Mutational analysis of a helical minibinder against a BIG2 domain-containing protein

The starting design is a 66-residue minibinder made of two helices joined by a loop. It lies across the β-strands of its target, a BIG2 domain-containing protein from a Gemmatimonadota bacterium. All structures here are predictions, and every effect on binding is computed from them rather than measured.

Target sequence: MRRLSAAALLFTAACFGSLSSDPSPSGPILPEGPTTATPPPPAAPTLGPIRTLTVSAPGTLMIGGNAQVAVTARDAEGRVVPISRGQYDVFASPASVATLSDGLLLTGVSAGFVTIQAYMRDGSATTSKPVRIAP

Starting design: SRLEAMLKELLPIRKNMGEMREYYREMRRAFAGRPGGEQHLEDYRENMREVERQYAEMLAEYLAAQ

Here is the predicted structure of the unmutated complex.
């Protein structure tokens, strides 16, 4: 078996051709631990492997309208797992219906359905979400 | 008119749905046997079903307004 990081990038590019690798926003700030004078509270459950992705986008967007898209990863317990832009790909198709910028700003172009697809480059989770672009 | 506007939205969506089905056939070949590929294909099938559901609702609204 081979594990090729470059092959994963080629795999992604061949699918839709318009992927960009922007620096991702910072993950959530981790809480500070308790003081050293007290036993720590019971450890928060360790985050598990990523199991699901969710795309945050409106169900409907007007032609010429904009919406910020976000991708959230969760483990099997539903806990948010921090991810960076280098770990996943996001794109919208077809571009004739709506475009998605490097900063994940979705812009409505013409009436129809655009599909926003997101997937972890390691194959651990994927999602697809339709957005209706209305006149 | 309102009915003309609704029809102008419905026709592109019908064409769009056909294009999604053709794209799905290409995806089956591209993702066959890849890690996570079957889940990706299932996600896209669910996406296609949701589009079909929304189209059916829009069509029903159009027919009711005629």

On helix 1, binder E9 pairs with target R132, while P12, I13 and N16 cover the target stretch from A111 to F113. On helix 2, binder H40, D43, Y44 and N47 meet a polar patch that includes target T115, Q117 and T126 to S128. Further along, binder E50, V51, Q54 and M58 lie over target P130, F113 and R132.

Each round tests one mutation on the baseline, the best design so far. A mutation is carried forward only if it improves the prediction.

Round 1. E9R reverses the charge of a binder glutamate that forms a salt bridge with target R132 and rests against A134 and P135. Predicted affinity falls sharply, and the model cannot place the binder with confidence. The likely cause is that an attractive ion pair gives way to repulsion between arginines. The starting design remains the baseline.

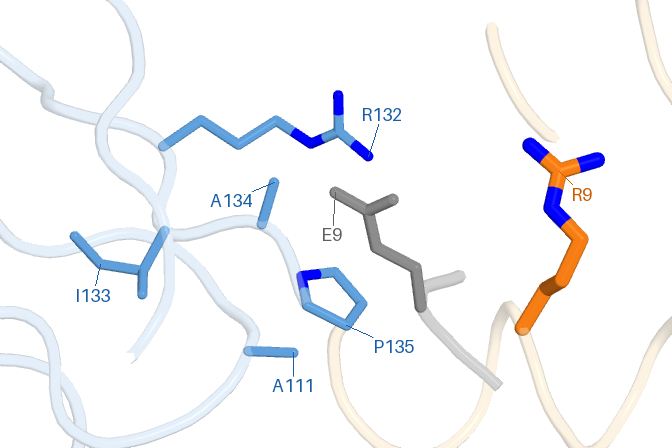
E9R near target R132, A134 and P135, with the old side chain in gray, the new one in orange and target residues in blue. Here and below, any dashes link polar atoms that lie close in one sampled model; the text counts only contacts that most of the models share.

Round 2. M58W puts a large, rigid indole in place of the helix 2 methionine that lies against target R132. The variant is predicted to bind far worse and has no reliable docked position. Tryptophan can stack on arginine, but here it may be unable to follow the surface as the slender, flexible methionine does.

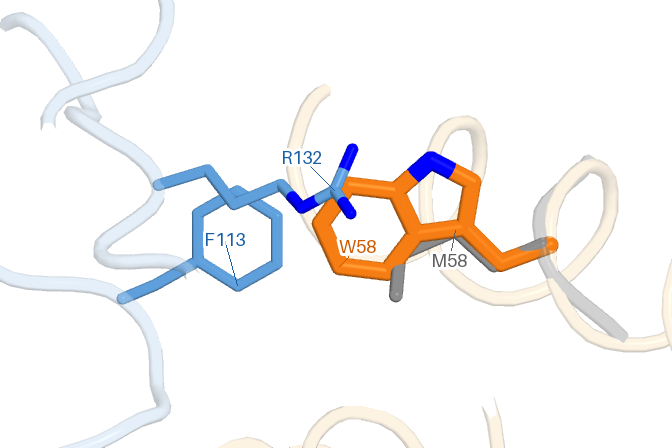
M58W beside target F113 and R132, with the variant overlaid on the baseline pose.

Round 3. V51L lengthens the binder side chain that sits against target F113 and P130. By the model, this variant is much less likely to bind, and its placement is uncertain. Leucine is also hydrophobic, so the problem is probably shape: its longer reach may hold helix 2 away from the target's rings.

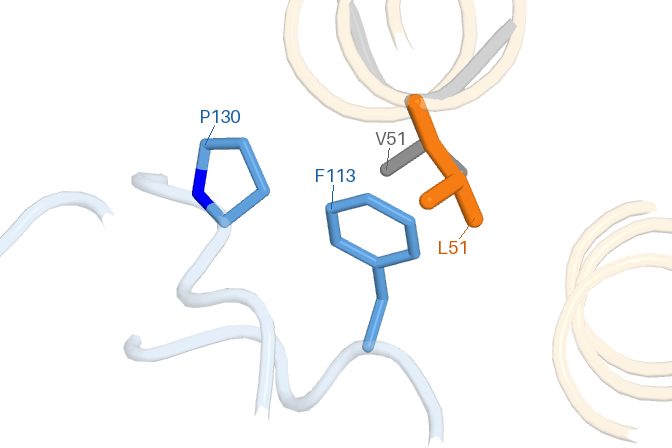
V51L beside target F113 and P130, with the variant overlaid on the baseline pose.

Round 4. M58Q exchanges the methionine on target R132 for a polar residue of similar length. Predicted affinity falls. Q58 makes no consistent contact with the target, and binder I13 loses touch with G112. Elsewhere, binder E19 reaches target P94 and hydrogen-bonds to S96, and binder F31 meets F91, but these gains do not compensate. Length alone seems insufficient at position 58, where a nonpolar surface may also be needed.

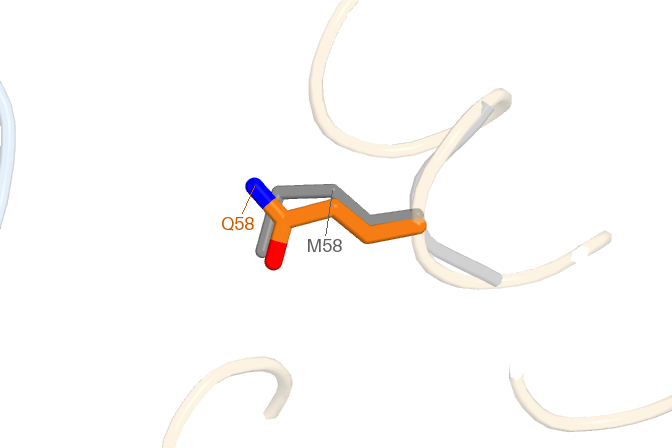
M58Q, with the baseline binder overlaid on the new pose and no target residue near enough to draw.

Round 5. M27N places a short amide in helix 1, where methionine only grazes target Q117. The mutation is predicted to diminish binding greatly, and no dependable complex emerges. So light a contact hardly explains the loss. Asparagine favors helices less than methionine does, so the damage may be to the binder's own structure.

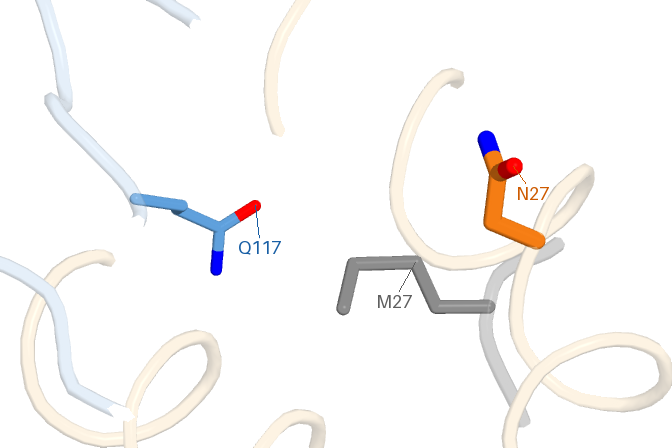
M27N near target Q117.

Round 6. V51Q introduces a longer, polar side chain at the binder's contact with target F113 and P130. The variant is predicted to bind much worse, with its position on the target unresolved. Glutamine probably shares the fit problem of leucine, and it also brings an amide to rings that offer it little hydrogen bonding.

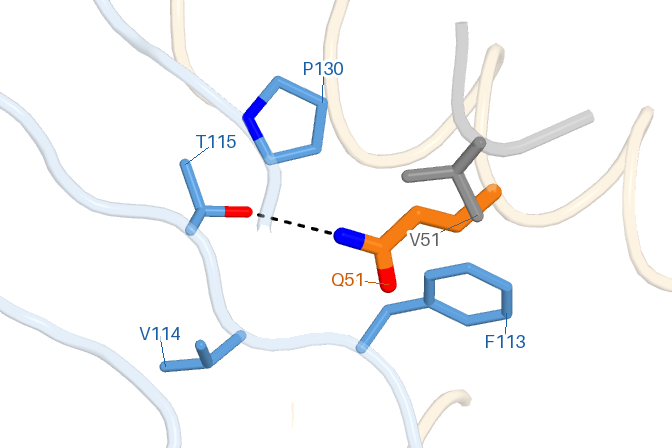
V51Q among target F113, V114, T115 and P130.

Round 7. E26R reverses a charge on helix 1, at a position with no regular contact with the target. Predicted affinity is essentially unchanged. R26 also stays clear of the target, which probably explains the tolerance. The peripheral changes of round 4 recur, with binder E19 and F31 gaining contacts and I13 leaving target G112, so these shifts seem to matter little in themselves. The mutation is not kept.

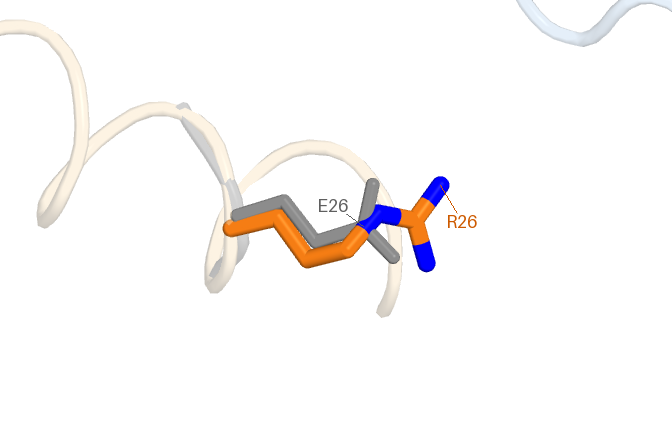
E26R, with the baseline binder overlaid on the new pose and no target residue within drawing range.

Round 8. I13K substitutes lysine for the binder isoleucine that covers target G112 and F113. The model rates the variant far less likely to bind and finds no convincing way to dock it. Lysine presumably gives up a compact hydrophobic contact with the aromatic ring, while adding positive charge in the neighborhood of target R132.

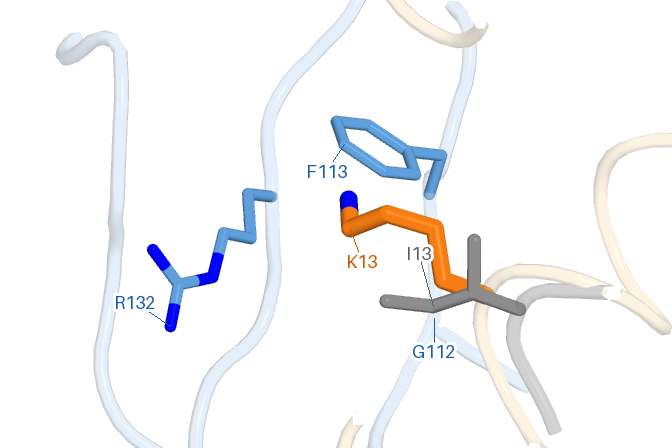
I13K near target G112, F113 and R132, with the variant overlaid on the baseline pose.

Round 9. N16V replaces a binder asparagine that both leans on target F113 and hydrogen-bonds to its backbone. Predicted affinity drops steeply, and the binding mode becomes uncertain. Valine is close in size but its side chain cannot form hydrogen bonds, which suggests that the bond to the backbone helps fix helix 1 in place.

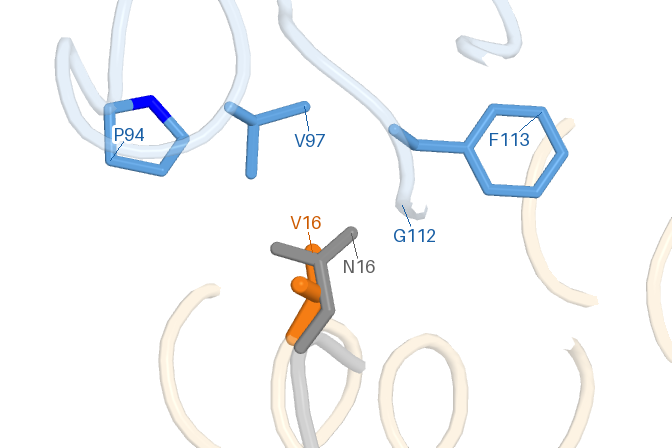
N16V near target P94, V97, G112 and F113, with the variant overlaid on the baseline pose.

Round 10. N16F puts an aromatic ring at the same site, where asparagine engages target F113 and its backbone. This variant is predicted to bind far worse, and the model settles on no trustworthy arrangement. Any stacking with F113 apparently fails to make up for the amide. With both a small and a large hydrophobic residue faring badly, the missing hydrogen bond is the simplest explanation.

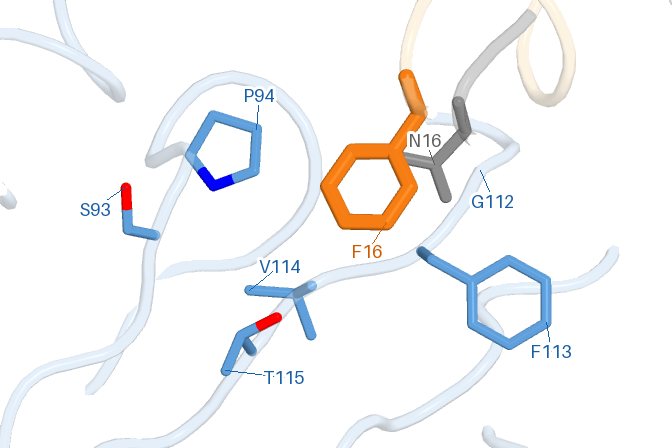
N16F among target S93, P94, G112, F113 and T115.

Round 11. V51S sets a small hydroxyl-bearing residue where valine touches target F113 and P130. The mutation is predicted to diminish binding severely, leaving the pose in doubt. Serine probably leaves the space underfilled and too polar. Together with the leucine and glutamine results, this points to a site that selects for both the size and the nonpolar character of valine.

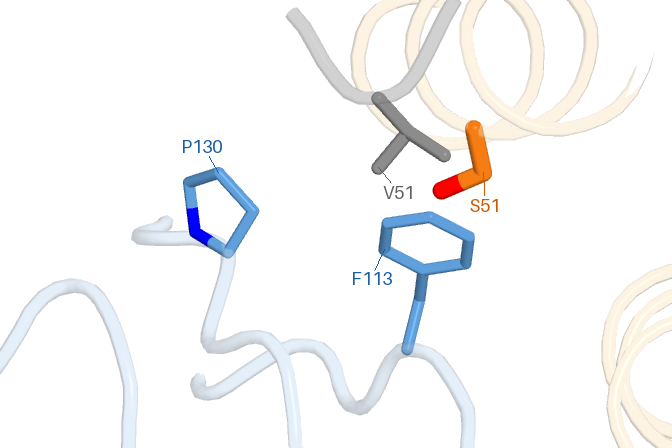
V51S beside target F113 and P130.

Round 12. N47R replaces the helix 2 asparagine that hydrogen-bonds to target T115 and lies against T115, S128 and P130. Predicted affinity falls a long way, and the complex cannot be modelled with confidence. Either the lost hydrogen bond or the difficulty of fitting a long, charged side chain against the sheet could be responsible.

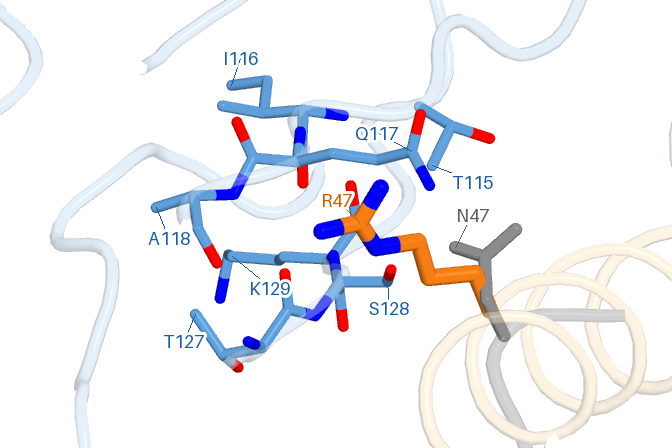
N47R near target T115, Q117, T127, S128 and K129, with the variant overlaid on the baseline pose.

Round 13. E9Q neutralizes the binder glutamate that pairs with target R132 and touches A134 and P135, while preserving its shape. The variant is predicted to bind worse. Q9 hydrogen-bonds to R132, but the salt bridge and the contacts with A134 and P135 are gone, and new contacts from binder E19 to target P94 and S96 do not offset this. Glutamate ranks above glutamine and glutamine above arginine, as expected if charge complementarity governs this site.

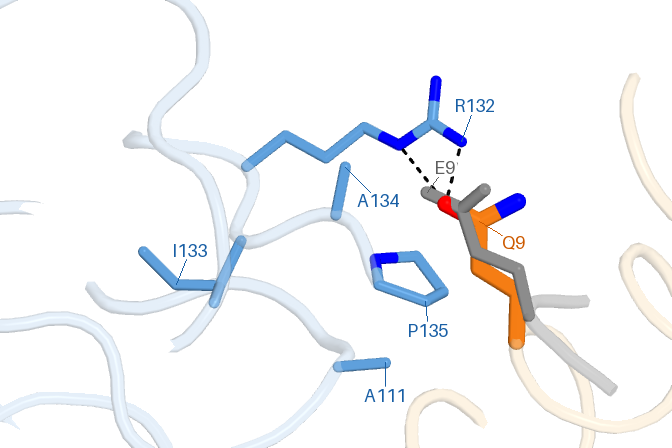
E9Q near target A111, R132, A134 and P135.

Round 14. F31R changes a phenylalanine late in helix 1 that has no persistent contact with the target in the baseline. By the model, the variant is much less likely to bind. R31 only brushes target Y119, and the contacts do not account for the loss. One possibility is that the phenylalanine helps hold the binder's helices together near the turn.

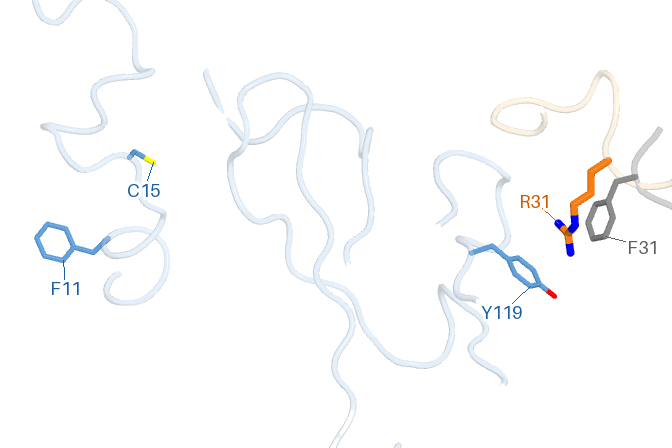
F31R with target F11, C15 and Y119.

Round 15. P35G swaps a rigid proline in the binder's loop, in marginal contact with target G123, for a flexible glycine. Predicted affinity falls. The binder shifts on the target, G35 makes no lasting contact, and binder H40 no longer rests against target Q117. Proline may serve to stiffen the turn and so position the start of helix 2.

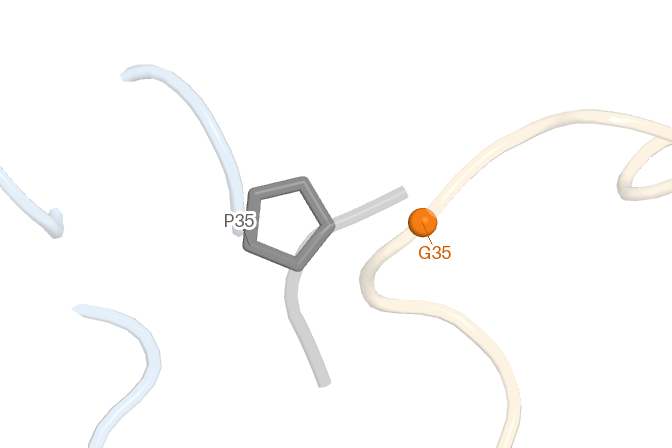
P35G, with the baseline binder overlaid on the new pose and no target residue close enough to show.

Round 16. R34Q removes the charge from a binder loop residue that does not consistently touch the target in the baseline. The variant is predicted to bind far worse, and its docking is unreliable. The baseline contacts offer no explanation, although an effect on the loop's conformation is possible. The baseline is still the starting design.

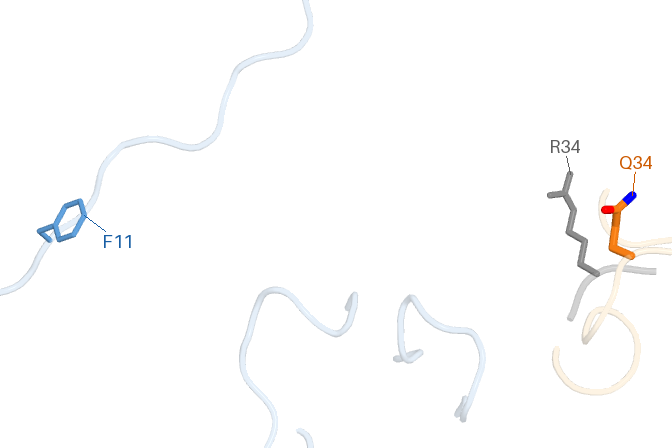
R34Q with target F11.

Round 17. M58F places a phenyl ring where the binder methionine lies along target R132. The mutation is predicted to diminish binding. F58 makes only glancing contact with R132, while binder I13 loses target G112 and binder E19 gains P94. Neither aromatic residue nor glutamine matches methionine, which suggests that the site favors flexibility and hydrophobicity together.

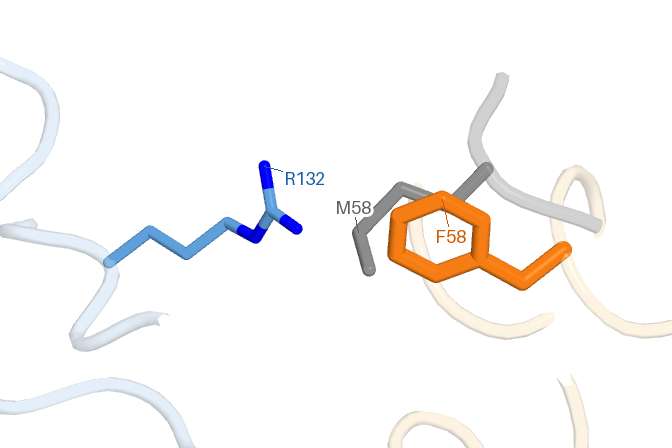
M58F beside target R132.

Round 18. N47A trims to a methyl group the binder asparagine that hydrogen-bonds to target T115 and also touches S128 and P130. Predicted affinity rises sharply. A47 retains only the contact with P130, and binder I13 loses its contact with target G112. The hydrogen bond to T115 thus appears dispensable, making bulk or charge the likelier problem with arginine in round 12. Alanine may fit the close approach to the sheet better, avoid the cost of burying an amide, and stabilize the helix. The N47A variant becomes the baseline.

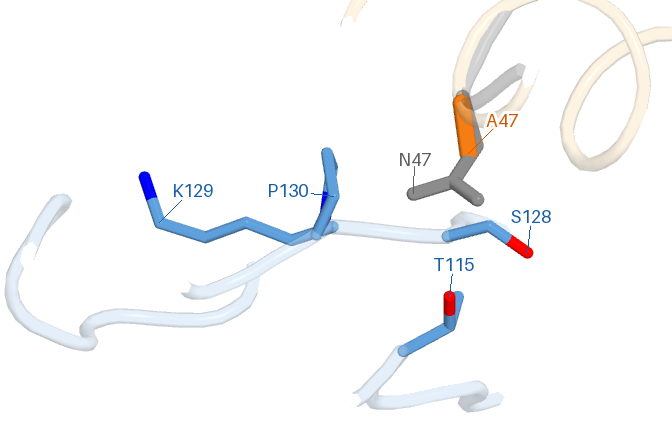
N47A near target T115, S128, K129 and P130.

Round 19. Y44N, made on the N47A baseline, puts a small amide in place of the binder tyrosine that lies on target T115 and Q117. The variant is predicted to bind better. N44 stays against Q117 and hydrogen-bonds to both Q117 and S128. Binder M20 now touches target F113 and A47 reaches S128, while hydrogen bonds from binder Y23 to target Q117 and from binder D43 to target T126 are lost. A short polar residue probably suits this polar patch better than a bulky ring, and may let the helices settle closer. The mutation is kept.

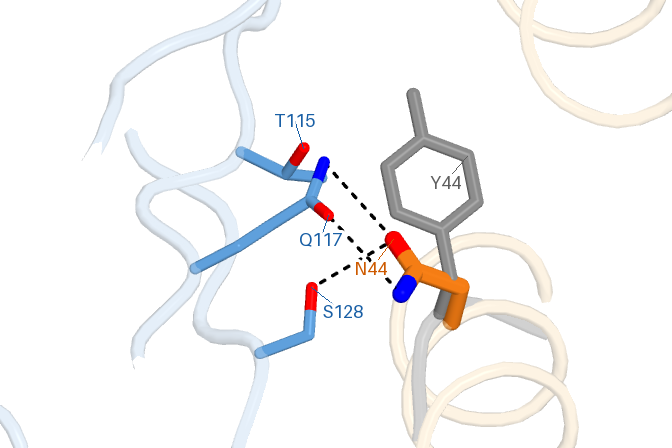
Y44N near target T115, Q117 and S128, with the preceding binder overlaid on the new pose.

The best design overall carries N47A and Y44N. It is predicted to bind far better than the starting design, and its interface is modelled with confidence.

Final design: SRLEAMLKELLPIRKNMGEMREYYREMRRAFAGRPGGEQHLEDNREAMREVERQYAEMLAEYLAAQ

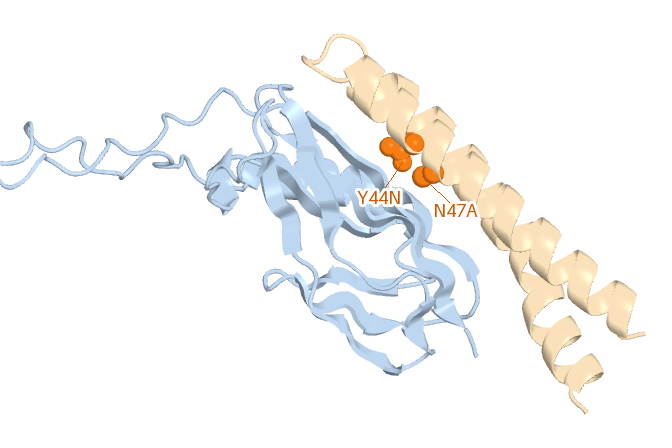
The final complex, with the target in pale blue, the binder in pale orange and the side chains that differ from the start as orange spheres.

The predictions favor a binder that surrounds target F113 with closely fitted side chains. Hydrophobic I13 and compact V51 lie against this residue, joined by M20 and Q54, while the amide of N16 hydrogen-bonds to its backbone. Target R132 is best served by a negative charge at binder position 9 and a flexible, nonpolar methionine at 58.

Over the target's sheet, the predictions favor small residues: alanine at binder position 47 against S128 and P130 and, tested only alongside that alanine, asparagine at 44 to hydrogen-bond with Q117 and S128. Binder H40 and D43 extend the polar network to target T126 and T127, though neither was varied. Binder M27, F31, R34 and P35 are best retained despite their sparse starting contacts; in the final model M27 rests on target Q117 and the others meet Y119.

The predictions disfavor positive charge at binder positions 9, 13, 31 and 47, hydrophobic replacements for N16, longer or polar residues at 51, aromatic rings or glutamine at 58, and glycine in place of the loop proline.